Designing a minibinder for Yersinia S-adenosylhomocysteine hydrolase

How can a small helical protein complement a surface where charged and oily side chains lie side by side? Covering nonpolar groups releases ordered water, but burying a charge without a partner is costly. This site on Yersinia S-adenosylhomocysteine hydrolase, formed largely by loops, poses that problem for a 63-residue binder.

Target sequence: MLLKQKLLRSIANRKGIVVLRSELEHLGSKSQVSKALSELVKEGVLIRVSLGVYAKTRFNRFAGKRTVAAPFETVVEETFKKLNVKVTQGKALEDYNAGRTTQIPMQLQVRTPGRKISRNITVSGKNVKYEKTYG

Starting binder: DEEDFWIFVSQNPPKNDRGFLKILRRVKREAKRKGLSHKEEMRRLEKAVMRMLRKNGINVLSQ

Structure prediction before any mutation:
Amino acid sequence: MLLKQKLLRSIANRKGIVVLRSELEHLGSKSQVSKALSELVKEGVLIRVSLGVYAKTRFNRFAGKRTVAAPFETVVEETFKKLNVKVTQGKALEDYNAGRTTQIPMQLQVRTPGRKISRNITVSGKNVKYEKTYG
Amino acid sequence: DEEDFWIFVSQNPPKNDRGFLKILRRVKREAKRKGLSHKEEMRRLEKAVMRMLRKNGINVLSQ
């Protein structure tokens, strides 16, 4: 079985949308896994969200093409969870998820209490913004 | 499909927040008044929002 097929099977069997390269390194050498993931990104099967961080794609009938398979905010939340970085969502998304508003957040801004974070996280040309508030 | 709709909207945000909010409120009020299921409410919302986005020239094309 080709390495790409092993990766695809492993990725498909995992819950959630975000997969770390480190979660897949048991399937081959680091260089082989990284190269295969790069090929899957070129083919549109995955999106590279950040260094060593990938997201699943699927066909989206509203876009008429493959897109990331979860909202931008969900991808970011899963990414920080898997990287063990404590963050909180911005107020607008909190209110929407709690049913306090029907307004959909148009920008994602996260809080990183007591931490400076510089990791670049990008999904389809959108970047995570970090709030300057320290708690 | 509901999740895919919100994925699309988050990547192609409406230029006019007030117009978008008016659509949300209108569809929610109509759904409550008519006793519509969540699925039917979302179908109406999707139709109205997509019509607004296409009318305002929002494209699905990547850059």

Every structure and every effect on binding described here is computed rather than measured. Each trial edits the template, meaning the best binder so far.

1. What happens with glutamine in place of Leu24 and aspartate in place of Lys28? Both sit in helix 2, where Leu24 rests against target Thr102 and Lys28 has no steady partner. The variant ranks lower, and the template stays. The model cannot place it reliably, so lost nonpolar packing is only one possible cause.

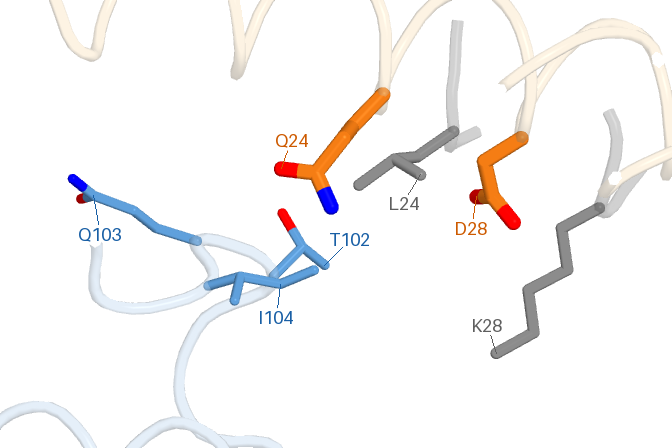
Glutamine in place of Leu24 and aspartate in place of Lys28, with old side chains gray, new ones orange, and target Thr102, Gln103 and Ile104 blue. Here and below, any dashes link polar atoms that lie close in one sampled model; a bond that most other predictions lack is treated as absent in the text.

2. How does the binder fare with valine in place of Phe20, a helix 2 residue touching target Ile104? It underperforms in silico, and the edit is dropped. No dependable pose emerges, but valine's shorter reach and weaker helix preference may both matter.

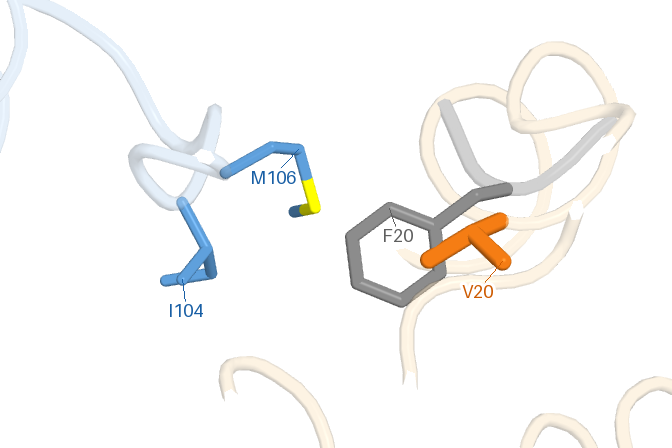
Valine in place of Phe20, with the variant laid onto the earlier pose beside target Ile104 and Met106.

3. What follows from methionine in place of Gln11, which hydrogen-bonds from helix 1 to target Ser124? The edit is computed to be favorable and joins the template. Methionine nestles against target Val68, Phe72, Val123 and Lys126, suggesting that this largely nonpolar patch suits a flexible, oily chain better than an amide. Nearby, binder Ser10 gains contact with target Pro71 and a hydrogen bond to the target's Phe72 backbone.

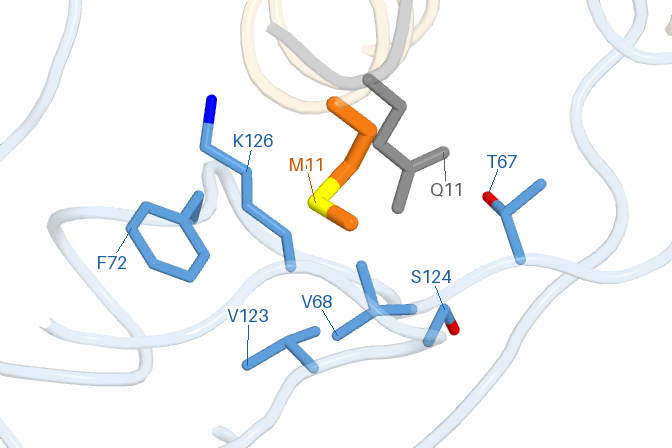
Methionine in place of Gln11, with target Val68, Phe72, Val123, Ser124 and Lys126.

4. What is the effect of isoleucine in place of Phe8, which lies in helix 1 against target Phe62 and Ala63? The variant ranks lower, so Phe8 stays. Isoleucine meets target Asn60 instead, and binder Ile7 and Met11 lose touch with target Val68. A branched aliphatic chain probably cannot reproduce the ring's fit.

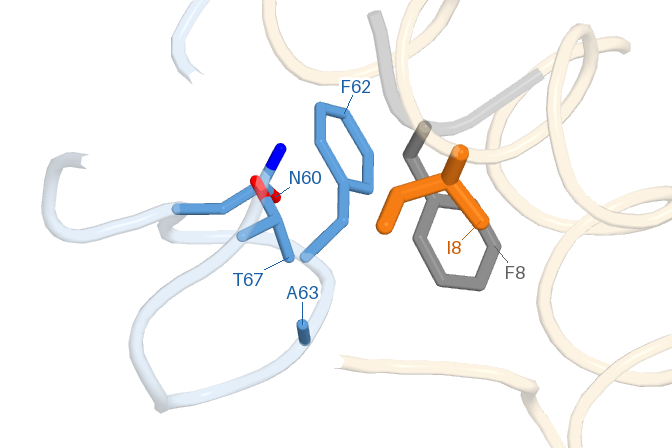
Isoleucine in place of Phe8, with target Asn60, Phe62 and Ala63.

5. What if helix 1 carries glutamine in place of Asp4, tryptophan in place of Ser10 and glutamine in place of Met11? Asp4 forms a salt bridge with target Arg58 and contacts target Asn60 and Phe62. Ser10 engages target Pro71 and Phe72, while Met11 covers the nonpolar patch. The variant is far less likely to bind, by the model, and is discarded. It has no reliable pose; lost charge pairing, crowding and lost packing could each contribute.

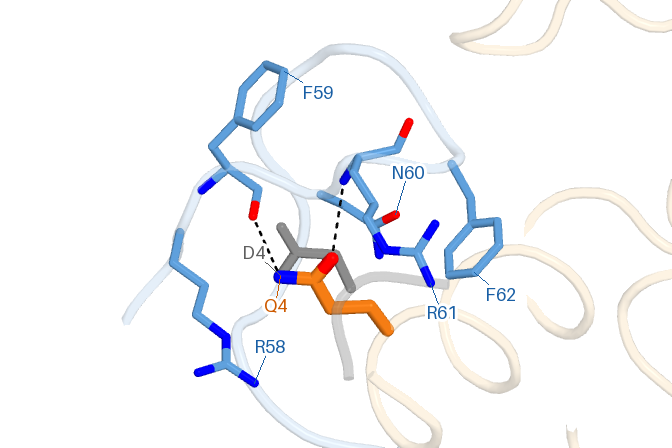
Glutamine in place of Asp4, with target Arg58, Asn60 and Phe62.

6. How does leucine in place of Phe8 compare, given the ring's contacts with target Phe62 and Ala63? It ranks far lower, and the template is unchanged. The model finds no convincing placement. Since both aliphatic replacements fall short, this position seems to need aromatic shape as well as hydrophobicity.

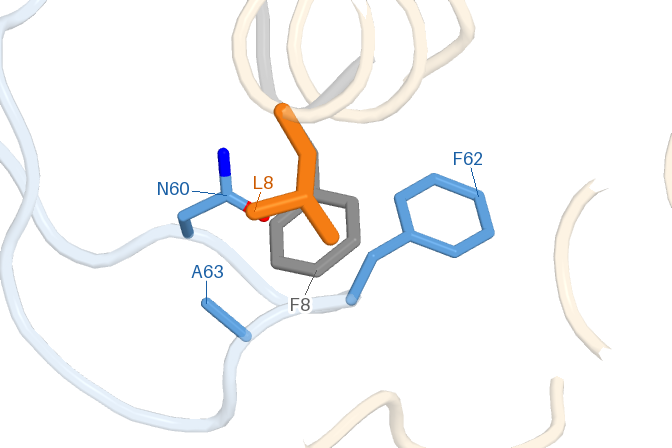
Leucine in place of Phe8, with target Asn60, Phe62 and Ala63.

7. What comes of lysine in place of Asn59 and glycine in place of Leu61? In this terminal loop, Asn59 has no lasting target contact, while Leu61 leans on target Phe62 and Ala63. The pair outperforms the template in silico and is kept. Gly61 makes a backbone-to-backbone hydrogen bond with target Phe62, and Lys59 finds no steady partner. Glycine's flexibility may help the tail settle, though neither edit is tested alone.

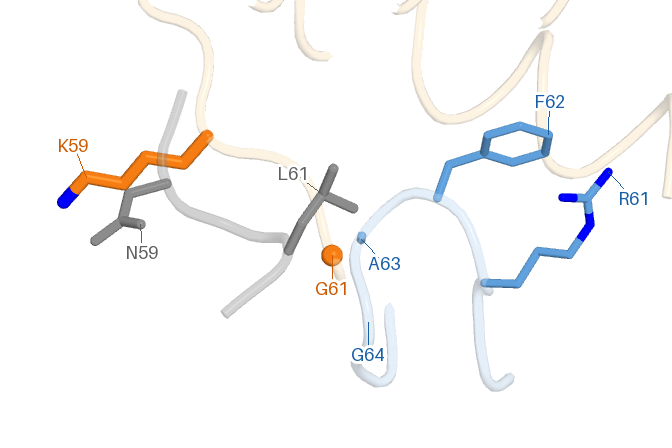
Glycine in place of Leu61 and lysine in place of Asn59, with target Phe62, Ala63 and Gly64.

8. What about leucine in place of Glu3 and arginine in place of Lys28? Glu3 in helix 1 forms a salt bridge with target Arg58; Lys28 in helix 2 makes no stable contact. The combination ranks higher and becomes the template. Leu3 lies against target Arg58 and Pro71, Arg28 remains unengaged, and binder Asp4 gains packing with target Arg61 and a hydrogen bond to its backbone. These gains plausibly outweigh the lost bridge, but the credit belongs to the pair.

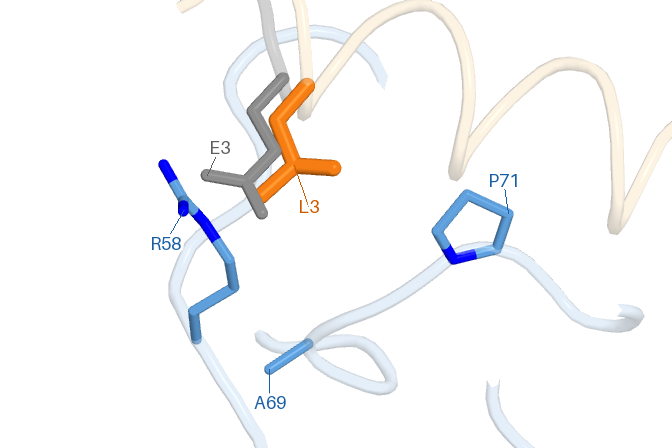
Leucine in place of Glu3, with target Arg58, Ala69 and Pro71.

9. What does alanine in place of Pro13 do, where the binder's loop only grazes target Met106 and Lys126? The edit is computed to be unfavorable and is left out. Alanine brushes target Met106 alone, and binder Asp4 loses its packing against target Arg61. These small shifts do not clearly explain the result.

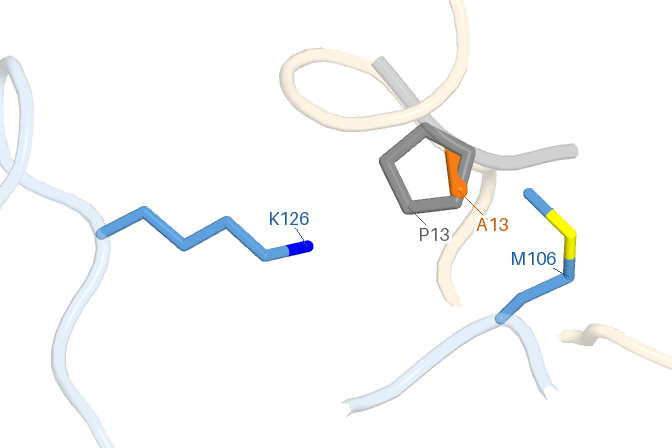
Alanine in place of Pro13, with target Met106 and Lys126.

10. What results from proline in place of Lys15, in that loop, and arginine in place of Asn56, in helix 3? Neither original residue touches the target consistently. The variant greatly underperforms in silico and is set aside. With no trustworthy pose, contacts offer no explanation.

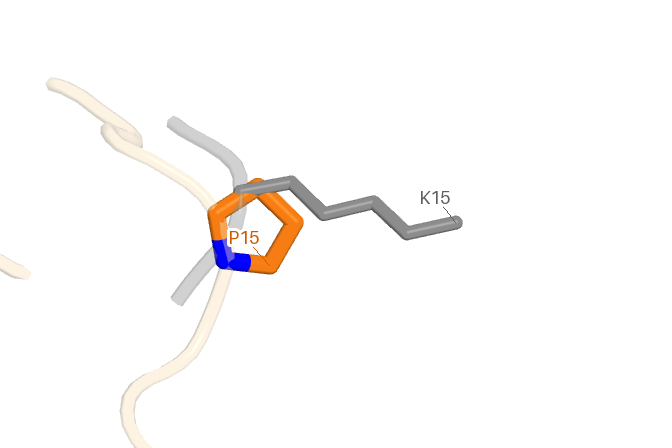
Proline in place of Lys15, with no target residue near enough to draw.

11. How do leucine in place of Pro13, proline in place of Lys15 and arginine in place of Lys22 fare together? Pro13 skims target Met106 and Lys126, while Lys15 and helix 2's Lys22 lack steady partners. This variant is more likely to bind, by the model, and all three edits carry forward. Leu13 forms a backbone hydrogen bond with target Lys126, Pro15 sits against target Leu93 and Gln107, and Arg22 stays free. Pro15 also appears in trial 10, so its value may depend on the accompanying edits.

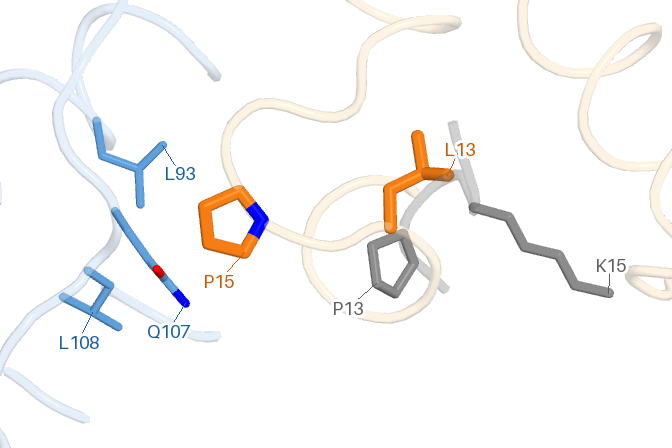
Proline in place of Lys15 and leucine in place of Pro13, with the old binder laid onto the new pose beside target Leu93, Gln107 and Leu108.

12. What happens with alanine in place of Pro15, glutamine in place of Glu46 and leucine in place of Gly61? Pro15 touches target Leu93 and Gln107, and Gly61 bonds to the target's Phe62 backbone. Glu46, in helix 3, pairs with target Arg61 and rests on target Phe62. The variant ranks far lower and is dropped. Ala15 loses target Leu93, and Gln46 only brushes its former partners, while Leu61 keeps the backbone bond and reaches target Gly64. The missing salt bridge and reduced loop packing are plausible causes.

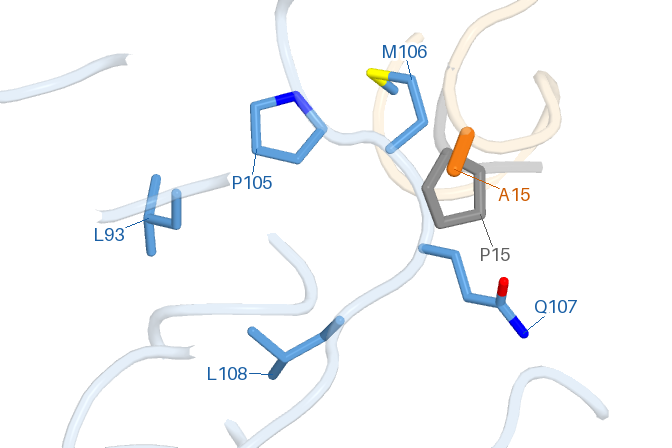
Alanine in place of Pro15, with target Leu93, Met106 and Gln107.

13. What is the effect of tyrosine in place of Leu13 and phenylalanine in place of Leu21? Leu13 has a backbone bond with target Lys126; Leu21, in helix 2, has no regular contact. The pair is computed to be strongly unfavorable, so the template stands. Tyr13 trades that bond for contact with target Met106, and Phe21 reaches target Gln103 and Ile104. The rings may gain packing at the expense of the loop's fit.

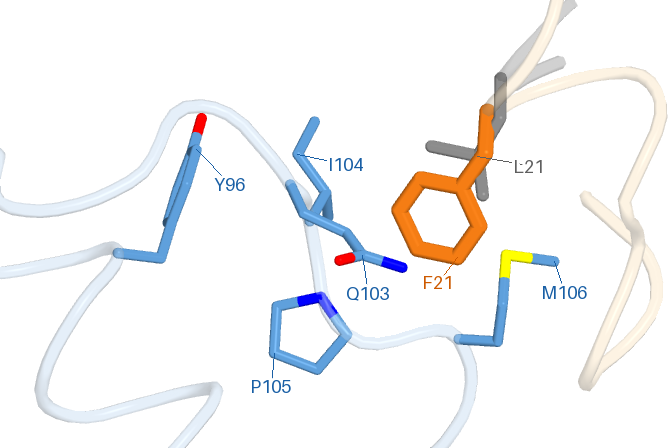
Phenylalanine in place of Leu21, with target Gln103, Ile104 and Met106.

14. What follows from tyrosine in place of Leu3, asparagine in place of Leu24 and tyrosine in place of Gly61? Leu3 contacts target Arg58 and Pro71, Leu24 now lacks a steady partner, and Gly61 bonds to target Phe62. The variant underperforms by a wide margin in silico and is discarded. Tyr3 merely grazes target Arg58, as Asn24 does target Gln103. Tyr61 keeps the backbone bond and covers target Phe62 through Gly64, but binder Asp4 loses target Arg61. Poorer seating of helix 1 may be responsible.

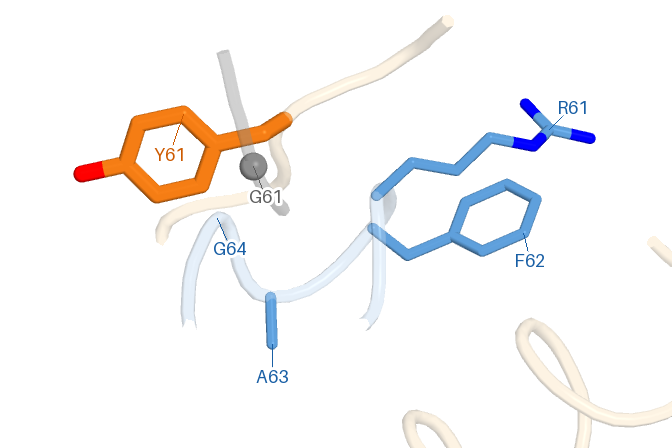
Tyrosine in place of Gly61, with target Arg61, Phe62, Ala63 and Gly64.

15. What does arginine in place of Trp6 do, where helix 1 lightly touches target Pro71? It ranks lower, and Trp6 stays. Arginine makes fuller contact with that proline, so the contacts do not account for the outcome.

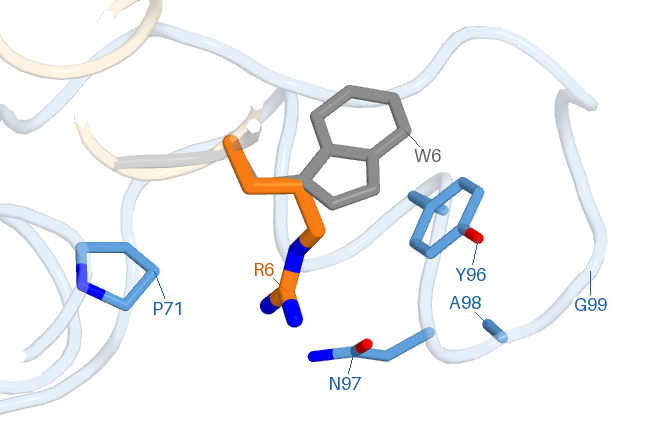
Arginine in place of Trp6, with target Pro71, Tyr96 and Asn97.

16. What comes of tyrosine in place of Asp1 and valine in place of Trp6? Asp1, at the binder's tip, forms a salt bridge with target Arg61, while Trp6 skims target Pro71. The variant is much less likely to bind, by the model, and is not kept. Tyr1 has no stable contact, Val6 meets target Pro71, and binder Glu2 takes over the bridge. That substitute may be inadequate, or tryptophan may matter in ways its contacts conceal.

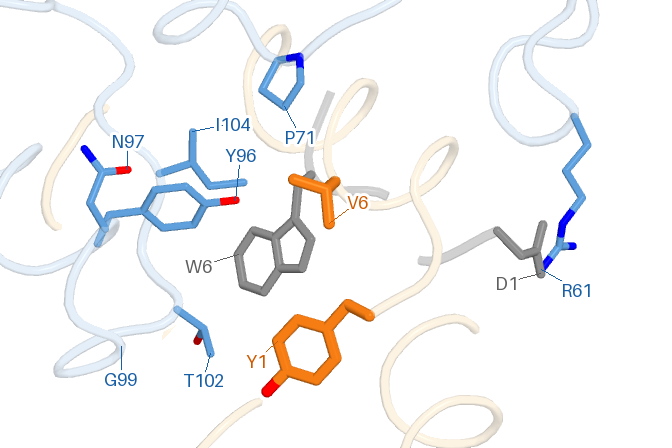
Valine in place of Trp6 and tyrosine in place of Asp1, with target Arg61, Pro71 and Tyr96.

The best design comes from trial 11 and retains the edits of trials 3, 7 and 8. It ranks far higher than the starting binder, and its interface is confidently predicted.

Final binder: DELDFWIFVSMNLPPNDRGFLRILRRVRREAKRKGLSHKEEMRRLEKAVMRMLRKNGIKVGSQ

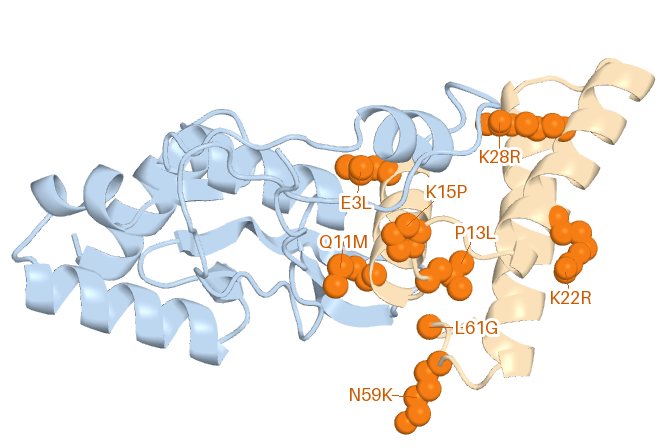
The whole final complex, with the target pale blue, the binder pale orange and side chains that differ from the start as orange spheres.

The predictions favor an interface carried mainly by helix 1. Binder Phe5 and Phe8, joined by Met50, surround target Phe62; Leu3 and Ile7 cover target Pro71; and flexible, nonpolar Met11 meets target Phe72 and Val123. Acidic Asp1, Asp4 and Glu46 answer the target's arginines, and small Ser10 supplies hydrogen bonds, although these four are edited only in combinations. In the binder's loops, the favored set is Leu13, Pro15 and Gly61.

The predictions argue against aliphatic replacements for binder Phe8, shrinking Phe20 or replacing Trp6. More tentatively, they disfavor neutralizing those three acids or adding aromatic rings at binder positions 3, 13, 21 and 61, even where a ring brings new contacts.